Designing a minibinder against the acyltransferase YncA

The surface this minibinder covers on YncA, an L-amino acid N-acyltransferase from Amycolatopsis, centres on a loop rich in glycine and arginine. On one side lie the N-terminus and a patch of β-strands; on the other, parts of two helices. The binder lays its first two helices across this site. Every structure and binding outcome described here comes from computation, not measurement.

Target sequence: MDLLRIRDVEPGELGELAVLCREHAEFDRGLGEPIPPLPDDLAERLRRQIFGPTPEMWCLVAALGDELVGYASYCWVPSTWRGERYVLLDCLYVREGVRGRAVGRKLFDAGAARARELGAERMQWQTPRENHAGQRFYERLGAHGVGKLRYTVKL

Starting binder: GVTFDSAEAIYKRLLRLTYKAYRRYKKSGKESDKEKFRRIEVVYLNFDDLLWDMEAFAAAGDGDDADDVRAALQARGRSLVADYDALLAALAAE

Backbone model:
């Protein structure tokens, strides 16, 4: 694993991270997800979420040499039924040219390890029903999926 | 035979080749570069699957069908090494 590094994103990398987020959105659009264009100022918004005075999100990146090739983002979600928090894996994306276990598995394992260090008992996420490759990947990692509908209403 | 370490060495080389071909395709936009990327990617992903199954086999320990599973993994491994060698030969001819 000489060139591949998994680490926290750095403030100077948020422009490159935003490019990965746009690729991720395009991948999901290809699966049929109705994703509107991401904001033009996404990098600045991510700066506030990740590096603001009250951080709301944590982001790991996969670097292959000097280039970011993947990312994973996660945050705490409170659970009413248990009176405690769990970790939501908000995004996990690996650039098309490096899909497979080498990058995706290391990103996932690092995120899970961080969540465990922070005291989380579980990590949850969602993936499109049409993302069969992602579902197989998660199942190989030992995750168990449950079918649910995600409802949205504009406020 | 094909060991985990030997398959992993090929996989790591394929990761680099696949990503290099991907970057060239995204920069050029040429269909020929896309086709080259896809040829390399297929072999890369097949080795990815082999390594997952080899790890699963090692973790399961000795089961009733362990000799049959081991033989099937070895046959897959030999076939994928042949695919890798053919890929390298094809790339060198270009």
């Amino acid at each position: 694993m000489d060139l591949l590094r998994i680490r926290d994103v750095e403030p100077g990398e948020l422009g490159e991270l935003a490019v990965l987020c746009r690729e991720h959105a395009e991948f999901d659009r290809g699966l049929g997800e109705p994703i509107p264009p991401l904001p033009d100022d996404l990098a600045e918004r991510l700066r506030r979420q990740i590096f603001g005075p009250t951080p709301e999100m944590w982001c790991l990146v996969a670097a292959l040499g000097d280039e970011l090739v993947g990312y994973a983002s996660y945050c705490w979600v409170p659970s009413t039924w248990r009176g405690e928090r769990y970790v939501l894996l908000d995004c996990l994306y690996v650039r098309e040219g490096v899909r497979g276990r080498a990058v995706g598995r290391k990103l996932f394992d690092a995120g899970a390890a961080r969540a465990r260090e922070l005291g989380a008992e579980r990590m949850q996420w969602q993936t499109p029903r049409e993302n069969h490759a992602g579902q197989r990947f998660y199942e190989r990692l030992g995750a168990h999926g449950v079918g649910k509908l995600r409802y949205t209403v504009k406020l | 035979g094909v060991t985990f370490d030997s398959a992993e060495a090929i996989y790591k080389r394929l990761l680099r080749l696949t990503y290099k071909a991907y970057r060239r395709y995204k920069k050029s936009g040429k269909e020929s570069d896309k086709e080259k990327f896809r040829r390399i990617e297929v072999v890369y992903l097949n080795f990815d699957d082999l390594l997952w199954d080899m790890e699963a086999f090692a973790a399961a320990g000795d089961g009733d069908d362990a000799d049959d599973v081991r033989a099937a993994l070895q046959a897959r491994g030999r076939s994928l090494v042949a695919d890798y060698d053919a890929l390298l030969a094809a790339l060198a001819a270009e």

Each step mutates the current lead, meaning the best design so far, and is judged against it. Mutations always refer to the binder.

1. E8S shortens a helix 1 glutamate that only grazes the target's R101. Predicted affinity goes down, and the starting design remains the lead. The variant cannot be placed on the target with confidence. So faint a contact hardly explains the loss, though the glutamate's negative charge may be useful near this basic surface.

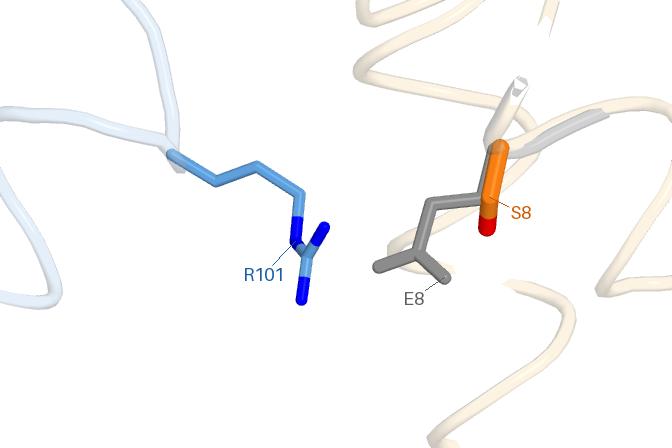
E8S laid onto the earlier design's pose near target R101, with the old side chain gray, the new one orange and the target's residues blue. Here and below, any dashes link polar atoms that lie close in one sampled model; a bond that most other predictions lack is treated as absent in the text.

2. Y11W enlarges a helix 1 tyrosine that rests against the target's R101 and A102 and hydrogen bonds to their backbone. The bottom line is improved predicted binding, and the variant becomes the current lead. W11 gives up those hydrogen bonds and settles against target L4, A102, V103 and K106, where its broader ring probably buries more nonpolar surface. Elsewhere, binder E8 gains a salt bridge to K106 and binder L15 reaches L4 and L64, while binder R38 and D49 lose their bridges to target E96 and R140.

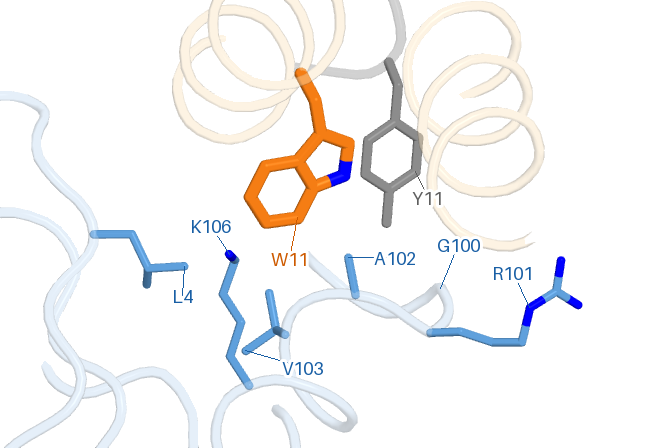
Y11W with target L4, R101, A102, V103 and K106.

3. L15Y+Y19W enlarges two helix 1 residues. L15 sits among the target's L4, L64, V98 and V103, while Y19 lies across L64, E67, V69, R95, G97 and V98 and hydrogen bonds to E67 and R95. In models of the complex, the variant binds far less favorably than the current lead and is dropped. No reliable pose emerges. Crowding is a plausible cause, as is losing the hydroxyl of Y19, but the two mutations cannot be separated.

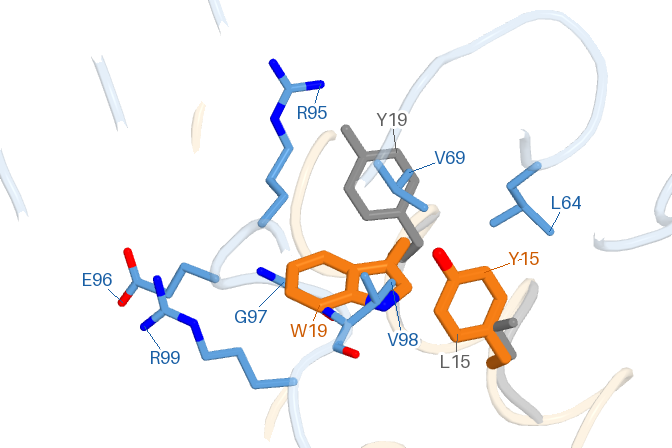
L15Y+Y19W laid onto the earlier design's pose, with target L64, V69, R95, G97 and V98.

4. R16D+W52E introduces two acids. R16, in helix 1, just brushes target L64; W52, in helix 2, spreads over target R101, R105, F137, R140 and L141. Predicted binding is worse than that of the current lead, which stays. D16 remains peripheral. E52 forms salt bridges with R101 and R140 but lets go of R105, F137 and L141, and binder Y44 adds a contact with R99. Exposed ion pairs may be poor payment for a large buried ring, although D16 could share the blame.

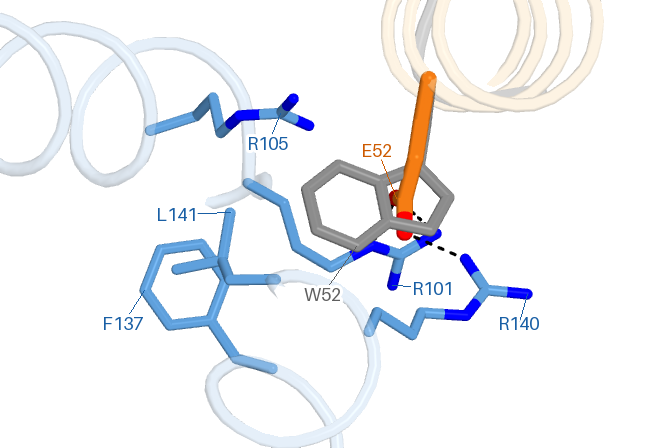
W52E with target R101, R105, F137, R140 and L141.

5. Y44R replaces a helix 2 tyrosine that leans on target V98 and hydrogen bonds to the backbone of V98 and R99. Relative to the current lead, predicted binding deteriorates sharply, so Y44 is kept. The models find no convincing placement. Arginine can donate hydrogen bonds, but it probably cannot match the rigid ring's fit, and it brings positive charge to an already basic loop.

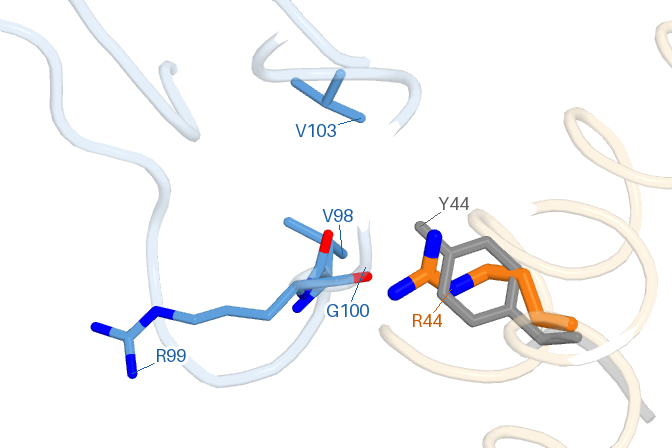
Y44R laid onto the earlier design's pose, with target V98, R99, G100 and V103.

6. R23N swaps out the helix 1 arginine that forms a salt bridge with E67, on one of the target's strands. Computed affinity falls, and the lead is unchanged. N23 scarcely reaches E67. Being short and neutral, it cannot maintain the ion pair, which likely accounts for the loss.

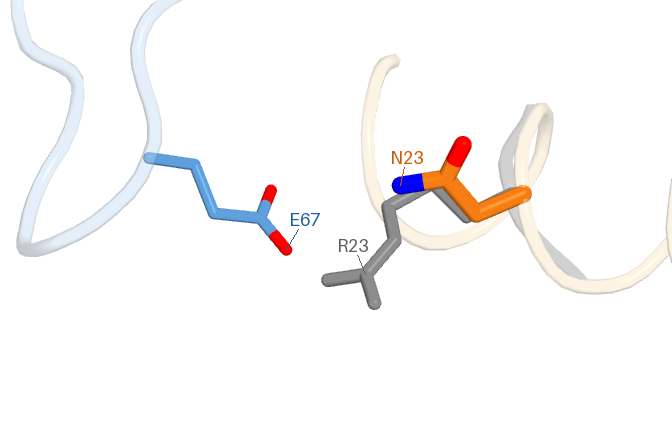
R23N with target E67.

7. E8R reverses the charge of a residue that now forms a salt bridge with target K106. The upshot is poorer predicted binding, and E8 stays. The variant's position on the target is uncertain, but repulsion between arginine and lysine is a natural explanation. Together with the serine result, this suggests a preference for an acid here.

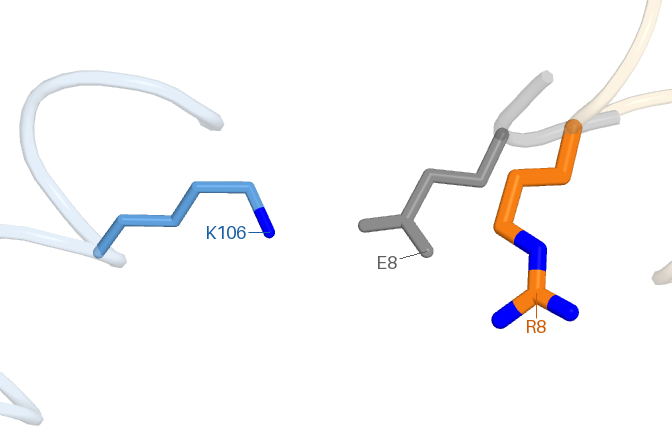
E8R with target K106.

8. L15M+R23K makes two conservative changes, to the leucine among target L4, L64, V98 and V103 and to the arginine paired with E67. In the modelled complex, the variant binds less favorably than the current lead and is set aside. K23 keeps the salt bridge. M15 retains three partners but loses L4, and binder Y44 loses its hydrogen bond to the R99 backbone. Methionine may fit less snugly than the branched leucine, though this step alone cannot assign the cost.

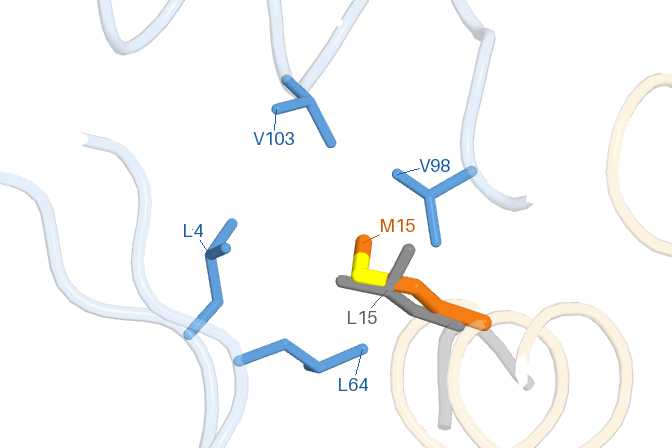
L15M with target L4, L64, V98 and V103.

9. L15N puts a polar amide in place of the leucine that contacts target L4, L64, V98 and V103. Binding is predicted to be far worse than that of the current lead, and L15 is retained. No trustworthy pose results. An amide among these aliphatic side chains would shed water without finding good hydrogen-bond partners, which probably explains the penalty.

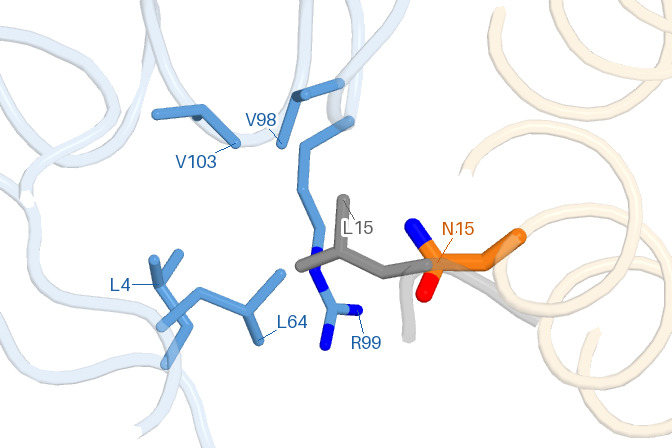
L15N with target L4, L64, V98, R99 and V103.

10. Y22F+R23N removes the hydroxyl from a helix 1 tyrosine lying against target E96 and G97, along with the arginine that bridges to E67. Against the current lead, computed binding drops steeply, and neither mutation is kept. The complex is too uncertain for contacts to be read. R23N alone cost less on this same lead, so Y22F seems to add to the damage, at least in combination.

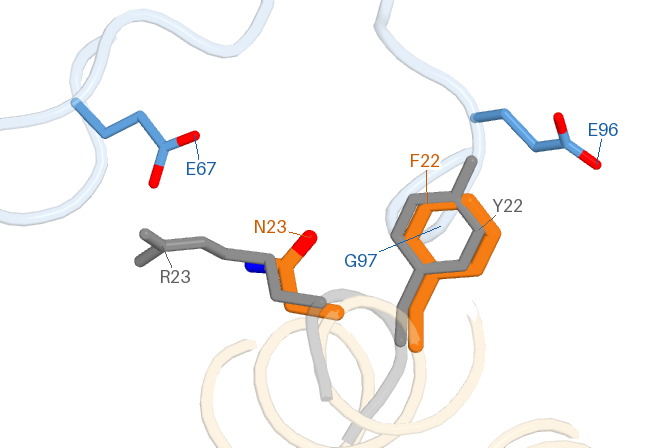
Y22F+R23N with target E67, E96 and G97.

11. K12Q+Y22W changes a helix 1 lysine with no persistent target contact and the tyrosine beside target E96 and G97. Predicted affinity goes up, and this variant takes over as the current lead. Q12 hydrogen bonds to the backbone of target L4, while W22 keeps the tyrosine's two partners. The new bond could steady the target's N-terminus, and the larger ring could cover more of the loop, since glycine leaves the backbone accessible. The credit belongs to the pair.

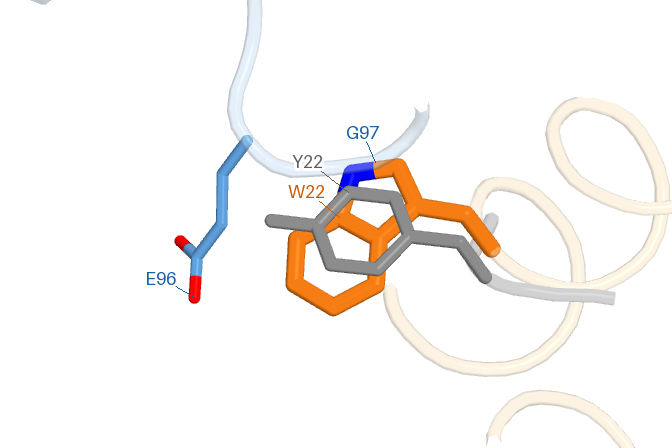
Y22W with target E96 and G97.

12. Q12H+F37P alters the glutamine bonded to the target's L4 backbone and a helix 2 phenylalanine that touches G97. The net result is much poorer predicted binding, so the lead stands. H12 preserves the hydrogen bond and lies against L3 and L4, but P37 makes no lasting contact and binder L15 loses V103. Proline tends to disrupt helices, making it the likelier culprit, although histidine is not tested alone.

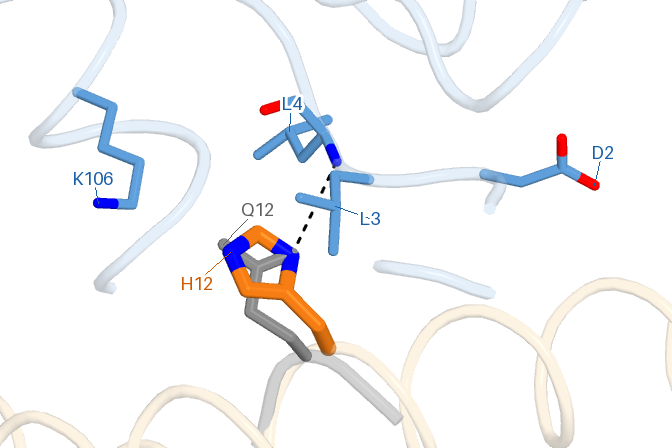
Q12H with target D2, L3, L4 and K106.

13. D49A trims a helix 2 aspartate that, in the current lead, forms a salt bridge with target R101. In models of the complex, the variant binds about as favorably as the lead, which keeps D49. A49 has no stable contact with the target. The bridge apparently adds little, perhaps because water competes well for both charges.

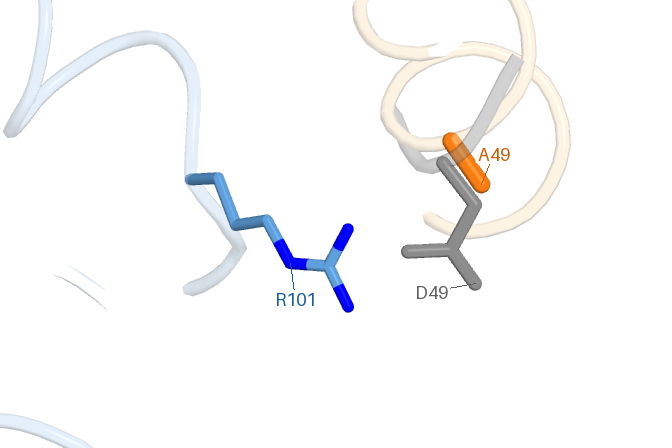
D49A with target R101.

14. R23K, now on its own, replaces the arginine that both rests against target E67 and pairs with its charge. Predicted binding is on par with that of the current lead, and R23 stays. K23 maintains the salt bridge, while binder F37 loses its contact with G97. Either long, positive side chain seems adequate. That points toward L15M as the cost in step 8, though the lead has since changed.

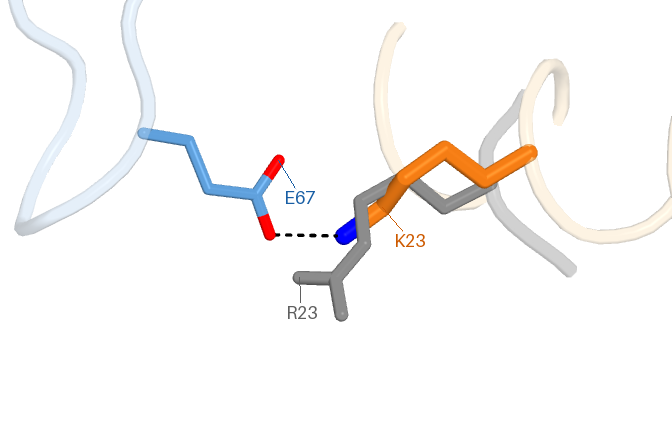
R23K with target E67.

15. R23N returns on the newer lead, again replacing the arginine paired with target E67. Relative to that lead, modelled binding weakens, and the mutation is discarded. Once more, N23 makes only glancing contact with E67. Set beside lysine, it suggests that this position needs charge and reach, and that polarity alone is insufficient.

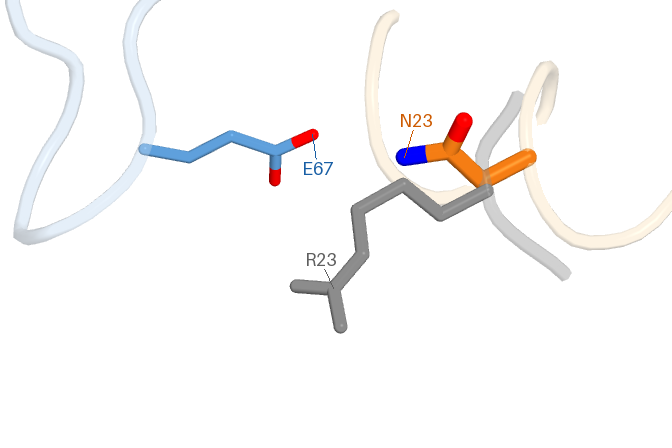
R23N with target E67.

16. Q12T shortens the glutamine that hydrogen bonds to the backbone of target L4. Predicted affinity is down, so Q12 remains. T12 only skims D2 and L4, and the bond disappears. Threonine is probably too short to span a gap that glutamine and histidine both cross. This supports a role for Q12 in step 11 without settling what W22 contributes.

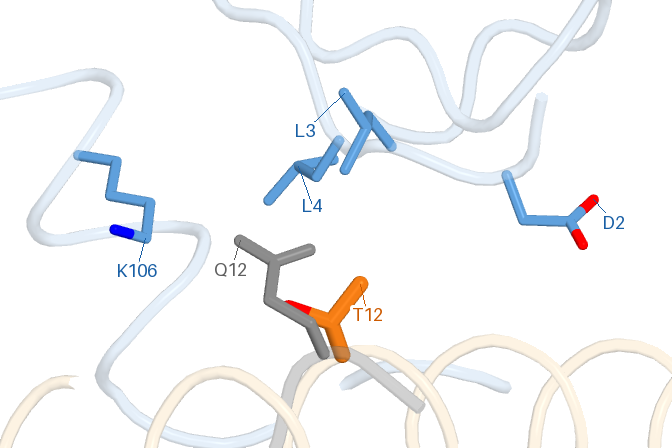
Q12T with target D2, L3, L4 and K106.

17. R16V puts a small hydrophobic residue in place of an arginine that now only brushes the target's M1 and L3. The bottom line is better predicted binding, and the variant becomes the current lead. V16 nestles against M1, and binder K20 gains a contact with it too. A compact nonpolar side chain likely gives the methionine a better resting place than a mobile, charged one.

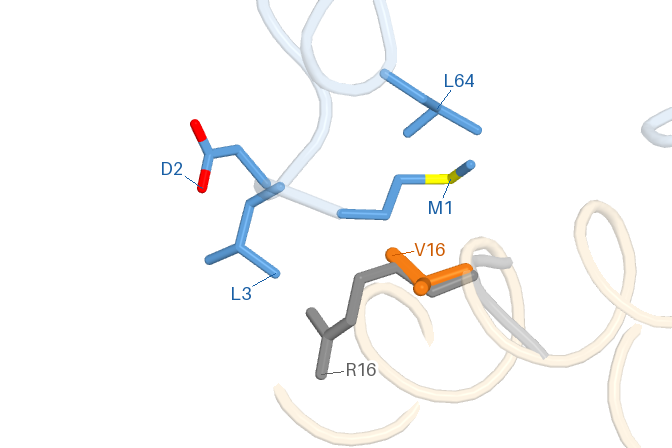
R16V with target M1, D2, L3 and L64.

18. D48N+W52F changes two helix 2 residues. D48 touches target G100 and hydrogen bonds to the backbone of R101 and A102, while W52 covers R101, R105, F137, R140 and L141. In the computed complex, the variant binds far less favorably than the current lead and is not adopted. N48 keeps the backbone bonds and adds contact with A102, but F52 loses R105. Binder Y44 loses its bond to R99, and binder E55 ends up near the like-charged target D109. The aspartate's charge may suit the backbone NH groups at the start of the target helix, and the smaller ring covers less surface; either change could be responsible.

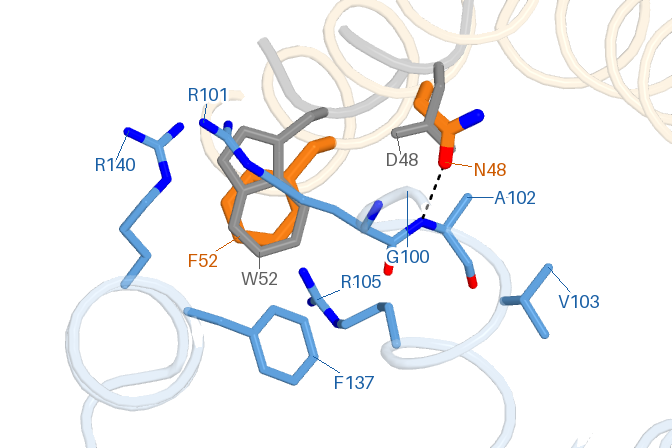
D48N+W52F with target G100, R101, A102, R105, F137 and R140.

The best design is the lead from step 17, carrying Y11W+K12Q+R16V+Y22W. It is predicted to bind far better than the starting design, with a confidently modelled interface.

Final binder: GVTFDSAEAIWQRLLVLTYKAWRRYKKSGKESDKEKFRRIEVVYLNFDDLLWDMEAFAAAGDGDDADDVRAALQARGRSLVADYDALLAALAAE

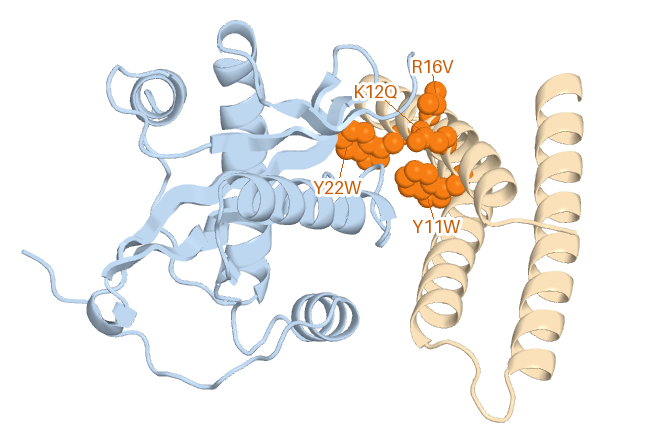
The final complex, with the target pale blue, the binder pale orange and side chains that differ from the start as orange spheres.

On helix 1, the predictions favor nonpolar side chains sized to the surface beneath them: tryptophan at 11 against target L4, A102, V103 and K106, leucine at 15 among L4, L64, V98 and V103, and valine at 16 against M1. Around these, they favor an acid at 8 facing K106, a residue at 12 that can hydrogen bond to the L4 backbone, and arginine or lysine at 23 for E67. Y19 spans the target's strands and central loop, and W22 lies along that loop, though neither is tested alone.

On helix 2, the models favor Y44 against the backbone of target V98 and R99. They also favor keeping D48 at the R101 and A102 backbone and W52 over the arginines, F137 and L141, on the evidence of paired mutations. The salt bridge from D49 appears dispensable.

The changes to avoid, by these predictions, are a polar residue at 15, added bulk at 15 and 19 together, arginine at 8 or 44, short side chains at 12 or 23, and probably proline at 37 or trading the ring at 52 for a charge.